User: The target is a bacterial YaeQ family protein: MPMALSATIYKANISLSNLSHNHYEDYSLTMAMHPSENEQRMMKRLLCFLLNASENLEFTRGLSTTEEPEIWERSLTGEILHWIEMGEPTLKRIKQAQGKARQVSVYTFNTNTYQEWFEKLKAKLSFKNLAIYYISNESNIELDSLCKKSMQLSCTIEDDSMYLSSDDVMISLKVEKLK

The starting minibinder is: MTFKELIKKEIEDYVLEELKKNGVTSEDLIFKALKAVLSIYKLLVWPGINSREEFYKALLEKGEKIARDIIEQARQ

Predicted starting complex, target first:
Amino acid sequence: MPMALSATIYKANISLSNLSHNHYEDYSLTMAMHPSENEQRMMKRLLCFLLNASENLEFTRGLSTTEEPEIWERSLTGEILHWIEMGEPTLKRIKQAQGKARQVSVYTFNTNTYQEWFEKLKAKLSFKNLAIYYISNESNIELDSLCKKSMQLSCTIEDDSMYLSSDDVMISLKVEKLK
Amino acid sequence: MTFKELIKKEIEDYVLEELKKNGVTSEDLIFKALKAVLSIYKLLVWPGINSREEFYKALLEKGEKIARDIIEQARQ
């Protein structure tokens, strides 16, 4: 891979307090921003990670392959326990994930398009191991305002509320379960 | 010291005492509990709950939950 167009590396230290799942952990993460995405999209991937954080959750090759989600949890034997998809995937993509993983979660973010996307799919989505969420930014501050090469963040999750902050900035997010 | 800072101190002390009473000695778990209290404190300060009573009740409620959760985690 040519170094001039390689991923940009970010470090994030997060103190996570998930009051809904009784999960209080510190995470030291290395994240790669793919050349085809921006800081906003990378930070959305961080939100998805934090909402699902567990011992074996990891970032994948992501945008560099069609065979993997951006985030998954695997068992010790390589079984995919949780497949985490971002955006507005097609039905075909969701079915691919369903065939490969015990649980599939889709996180979507586009306020202007997500309802139409979901309405077109919902009648065709009968899978019990599928959850779909819409995440909205309830703040006047954009998510990528937190983004630095080395980040020190606090994250609090309770019910449908998620808060991500640094010393200077706090962003309030709402996580709505669509399915 | 503001009333919010005084209340934070009181809730930190409450959480530490609850952990102590329930046999939690892990420095790691104690730090996680205190970081969680700090995170909630910052949340309550930022948009502003300006009533002493409302701020106390809100932070205490979350402090009680944090303590309970950390105690449960320690038993696993």

Advisor: All structures and binding effects discussed here are computed predictions rather than laboratory measurements.

User: For binding to the target, is changing the binder's tryptophan 46 to lysine an upgrade or a downgrade?

Advisor: Neither; a predicted sideways move. Trp46, on binder helix 2, rests against the target's Met170, and lysine keeps that contact. The starting design remains the current lead.

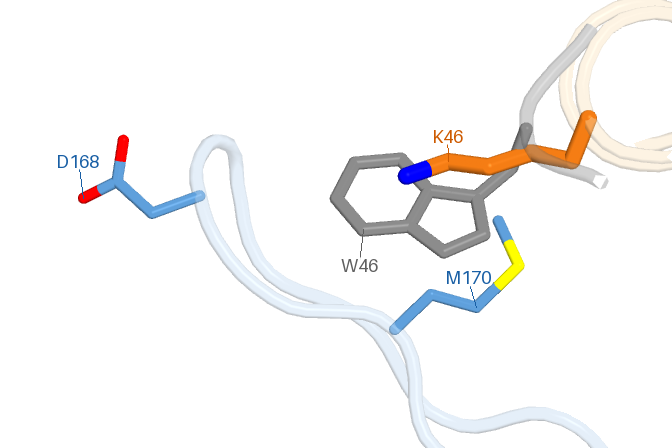
Tryptophan 46 to lysine near target Asp168 and Met170, with the old side chain gray, the new one orange and target residues blue. In every panel, a dashed line is a polar contact in that particular model; only those that persist from model to model count as bonds in the text.

User: Is aspartate 69 to threonine an upgrade?

Advisor: No, a large predicted downgrade. Asp69, on helix 3, lies against the target's Asn22 and Tyr24 and hydrogen-bonds to the tyrosine. Threonine may be unable to replace that bond, but the variant cannot be placed reliably on the target.

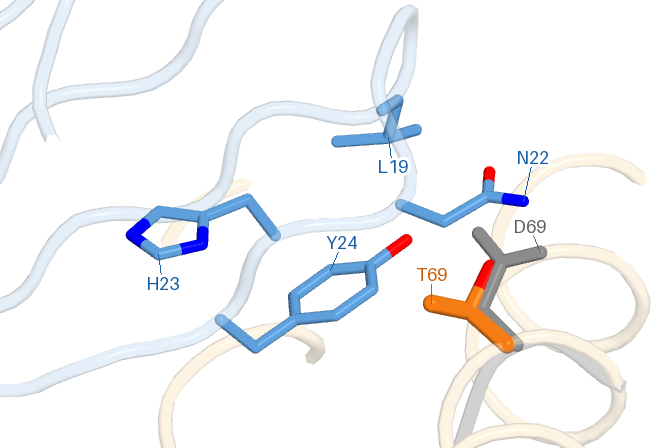
Aspartate 69 to threonine, overlaid on the earlier pose, with target Leu19, Asn22, His23 and Tyr24.

User: Is binding preserved, improved, or reduced after changing lysine 32 to leucine?

Advisor: Sharply reduced, in the prediction. Lys32, on helix 2, lies along the target's Tyr24 and forms a salt bridge with neighboring Glu25. The variant's binding position is uncertain, but losing the positive charge is a likely cause.

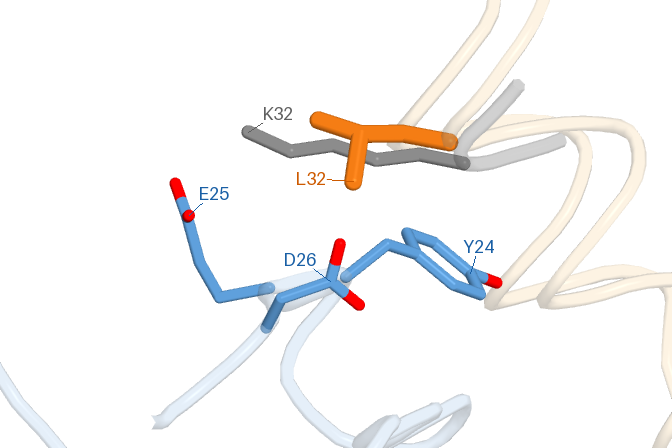
Lysine 32 to leucine, overlaid on the earlier pose, with target Tyr24, Glu25 and Asp26.

User: Is the tryptophan 46 to glycine variant an upgrade or a downgrade?

Advisor: Neither; predicted binding is about the same. Removing the side chain gives up its contact with the target's Met170, which suggests that contact contributes little.

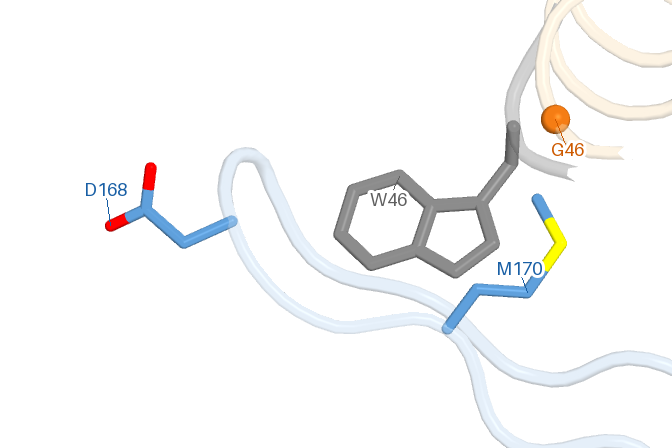
Tryptophan 46 to glycine near target Asp168 and Met170.

User: Is serine 39 to asparagine an upgrade?

Advisor: Yes, a large predicted upgrade. Ser39, on helix 2, only grazes the target's strand residues Ser17, Ser154 and Thr156. Asparagine hydrogen-bonds to the target's Ser15 backbone and to the side chains of Ser15, Ser17 and Ser154. Its amide reaches farther and both donates and accepts hydrogen bonds, which probably suits this hydroxyl-rich patch.

Binder Lys42 also gains a hydrogen bond to target Ser154, while binder Glu72 replaces Lys65 in bonding to target Asn22. This variant becomes the current lead.

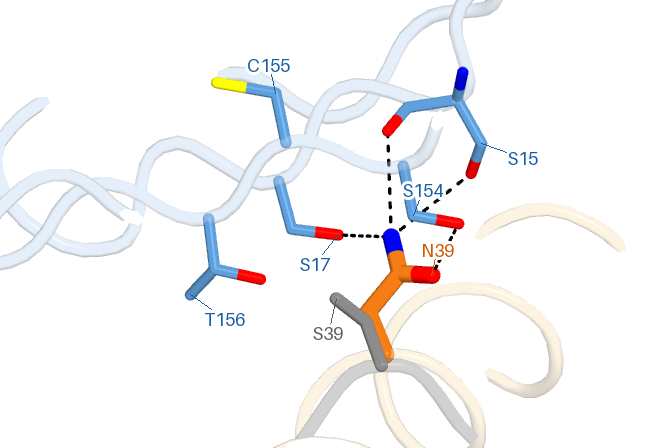
Serine 39 to asparagine among target Ser15, Ser17, Ser154 and Thr156.

User: Is binding preserved, improved, or reduced after changing both phenylalanine 31 to serine and glutamine 73 to methionine?

Advisor: Improved, by prediction. On helix 2, Phe31 skims the target's Asp26, whereas serine makes no lasting contact. On helix 3, Gln73 hardly reaches the target's Tyr24, whereas methionine settles against it, plausibly a better partner for an aromatic ring.

Binder Trp46 adds contacts with target Asp168 and Val169, and the bond to target Asn22 passes back from Glu72 to Lys65. Neither change can be credited alone, and both carry into the current lead.

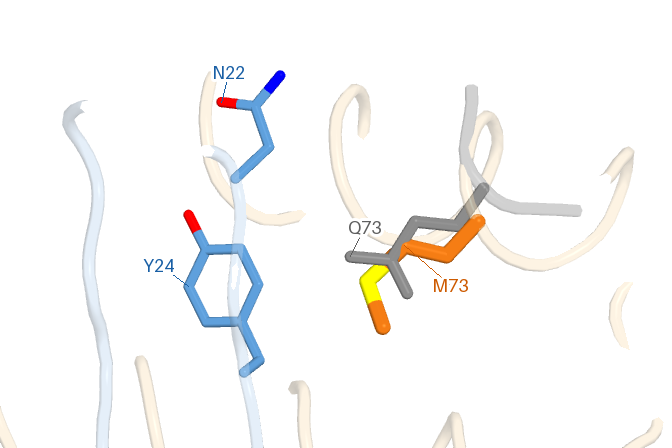
Glutamine 73 to methionine beside target Asn22 and Tyr24.

User: Is tryptophan 46 to phenylalanine an upgrade or a downgrade?

Advisor: Neither; a computed sideways move. The smaller ring keeps the target's Met170 but lets go of Asp168 and Val169, so those contacts appear dispensable. The current lead keeps tryptophan.

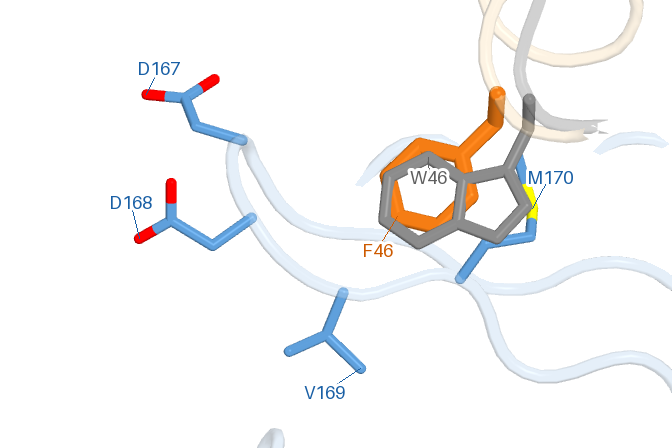
Tryptophan 46 to phenylalanine near target Asp168, Val169 and Met170.

User: Is isoleucine 70 to tyrosine an upgrade?

Advisor: No, a steep predicted downgrade. Either residue at this helix 3 position contacts the target's Tyr24. With tyrosine, however, binder Lys32 loses its packing against target Tyr24 and Glu25, as does binder Lys35 against target Asp26. The bulkier ring may crowd the site and shift helix 2.

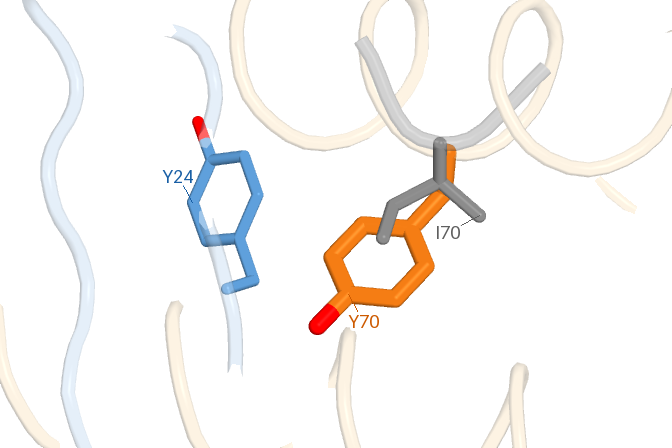
Isoleucine 70 to tyrosine beside target Tyr24.

User: Is binding preserved, improved, or reduced after changing asparagine 39 to methionine?

Advisor: Reduced, as modelled. Methionine spreads across the target's Ser154, Thr156, Tyr163, Ser165 and Met170, but that apparently fails to compensate for asparagine's hydrogen bonds. Binder Lys35 and Ile40 also lose packing, Lys42 loses its hydrogen bond, and binder Asp28 approaches the like-charged target Asp26. Asn39 stays.

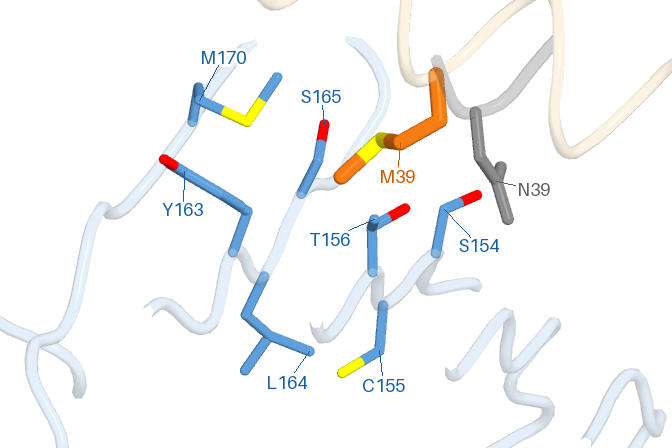
Asparagine 39 to methionine among target Ser154, Thr156, Tyr163, Ser165 and Met170.

User: Is isoleucine 40 to valine an upgrade?

Advisor: No, more of a predicted sidegrade. Both side chains reach from helix 2 to the target's loop residue Leu19, so a slightly smaller hydrophobic group seems sufficient. Binder Trp46 slips away from target Asp168 and Val169 without evident cost. The current lead keeps isoleucine.

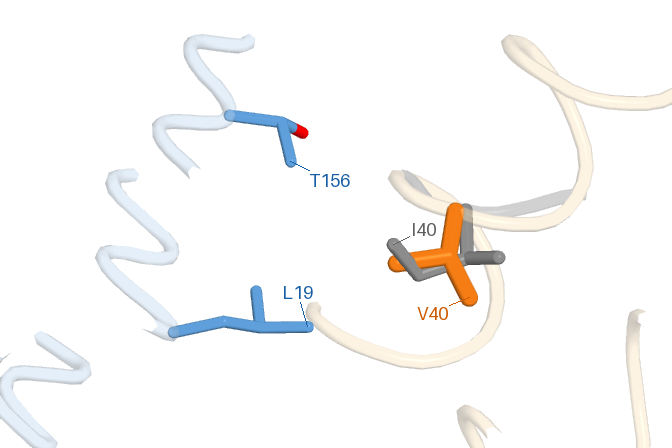
Isoleucine 40 to valine near target Leu19 and Thr156.

User: Is binding preserved, improved, or reduced after changing leucine 60 to lysine?

Advisor: Preserved, according to the prediction. Neither residue at this helix 3 position engages the target consistently, which probably explains why the charge is tolerated. The current lead stands.

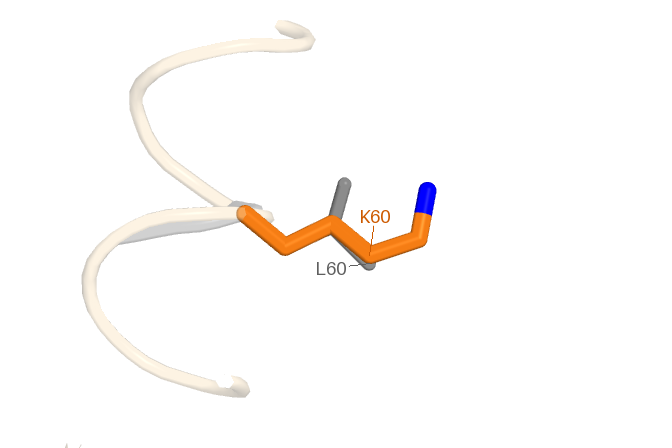
Leucine 60 to lysine, with no target residue close enough to draw.

User: Is lysine 42 to isoleucine, together with tryptophan 46 to phenylalanine, an upgrade or a downgrade?

Advisor: Neither; expected binding holds about level. Isoleucine, on helix 2, forfeits Lys42's hydrogen bond to the target's Ser154 and only brushes that residue and Ser165. Phenylalanine again retains just the target's Met170. The lost interactions look nonessential, and neither change is carried forward.

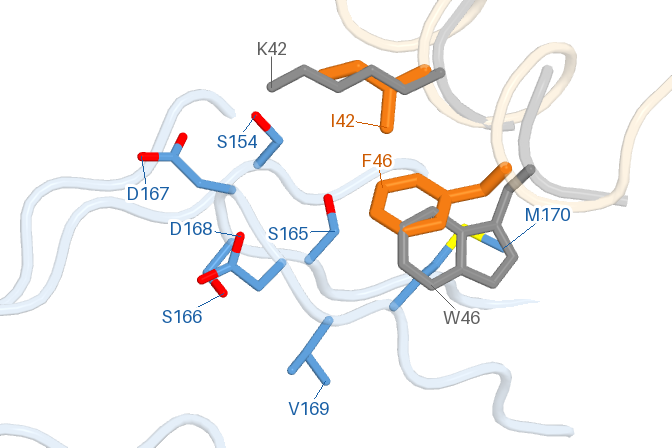
Lysine 42 to isoleucine and tryptophan 46 to phenylalanine near target Ser154, Ser165, Asp168, Val169 and Met170.

User: Is lysine 35 to tyrosine an upgrade?

Advisor: No, a major predicted downgrade. Lys35, on helix 2, lies against the target's Asp26 and forms a salt bridge with it. Tyrosine makes only glancing contact with target Ser15, and binder Trp46 loses target Val169. The missing charge pair is the likelier cause.

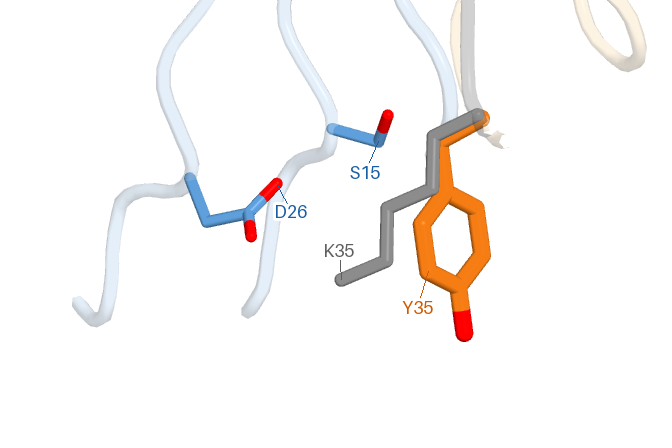
Lysine 35 to tyrosine near target Ser15 and Asp26.

User: Is binding preserved, improved, or reduced after changing glutamate 72 to methionine?

Advisor: Preserved, as computed. Glu72, on helix 3, has only marginal contact with the target's Asn22, and methionine finds no stable partner, so little seems at stake. Binder Trp46 again loses target Asp168 and Val169. The current lead is unchanged.

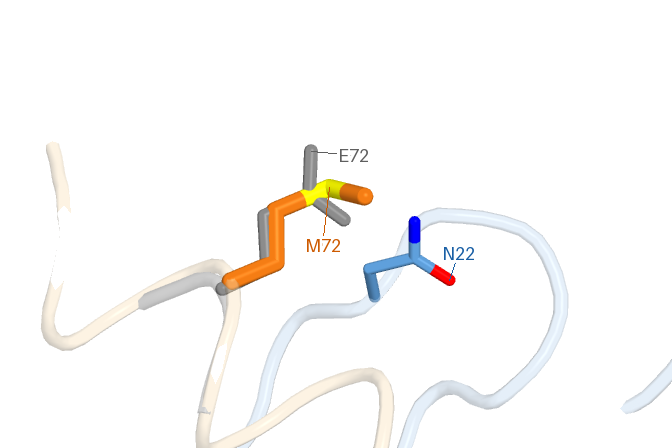
Glutamate 72 to methionine near target Asn22.

User: Is isoleucine 70 to aspartate an upgrade or a downgrade?

Advisor: A large predicted downgrade. Ile70 offers a hydrophobic surface to the target's Tyr24, which a short, charged side chain probably cannot supply. The variant has no dependable modelled position, so its contacts are unknown. Isoleucine stays.

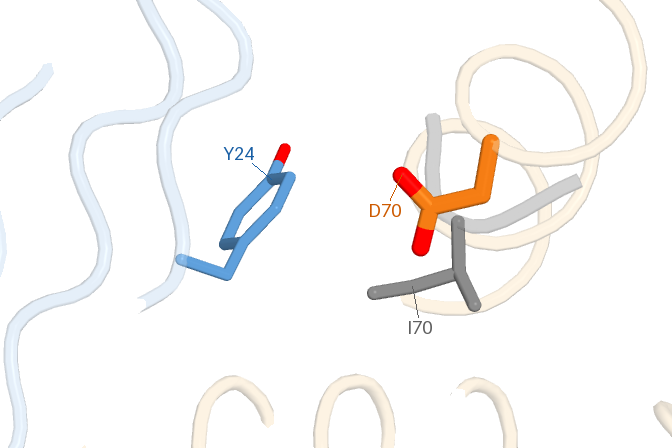
Isoleucine 70 to aspartate beside target Tyr24.

User: Is proline 47 to lysine an upgrade?

Advisor: Yes, a predicted upgrade. Pro47, on helix 2, has no persistent target contact, and lysine only just reaches the target's Tyr163, while binder Trp46 loses target Asp168 and Val169. These contacts do not explain the gain, though replacing proline may ease strain in the helix. This variant becomes the current lead.

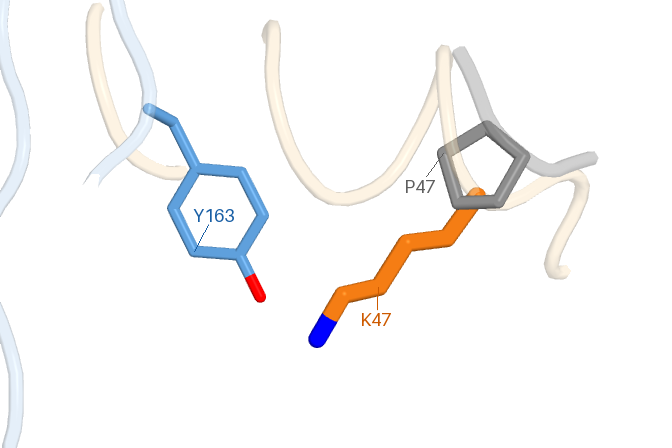
Proline 47 to lysine near target Tyr163.

User: Which design is best overall?

Advisor: The one combining Ser31, Asn39, Lys47 and Met73, which has a confidently modelled interface and is predicted to bind far better than the start: MTFKELIKKEIEDYVLEELKKNGVTSEDLISKALKAVLNIYKLLVWKGINSREEFYKALLEKGEKIARDIIEMARQ

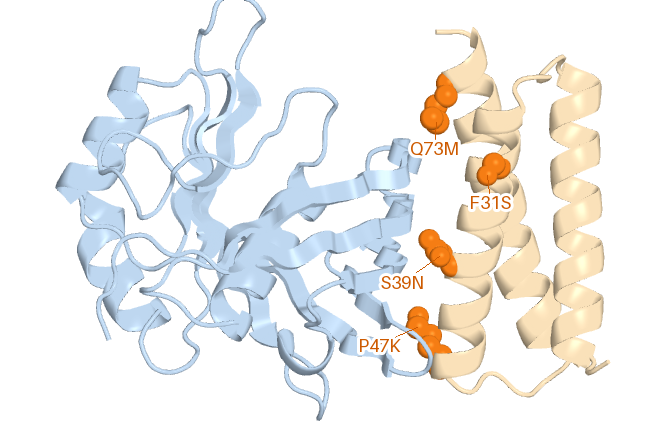
The final complex, with the target pale blue, the binder pale orange and side chains that differ from the start as orange spheres.

User: What does this target want from a binder?

Advisor: The predictions favor asparagine at binder position 39, hydrogen-bonding to the target's Ser15, Ser17 and Ser154, and lysines at 32 and 35, pairing with the target's Glu25 and Asp26. Around the target's Tyr24, they favor a hydrogen-bonding aspartate at 69 and a hydrophobic residue of isoleucine's size at 70. Either isoleucine or valine at 40 serves against the target's Leu19.

Other modelled contacts are untested: binder Ala36 and Ile66 with target Tyr24, binder Leu43 with target Tyr163, binder Lys62 with target Glu158, and binder Lys65 with target Leu19 and Asn22.

On the binder, the predictions also prefer lysine to proline at 47 and favor Ser31 with Met73 as a pair, while positions 42, 46, 60 and 72 tolerate the changes tried. They argue against removing the positive charge at 32 or 35, against serine or methionine at 39, against threonine at 69, and against a bulky ring or an acid at 70.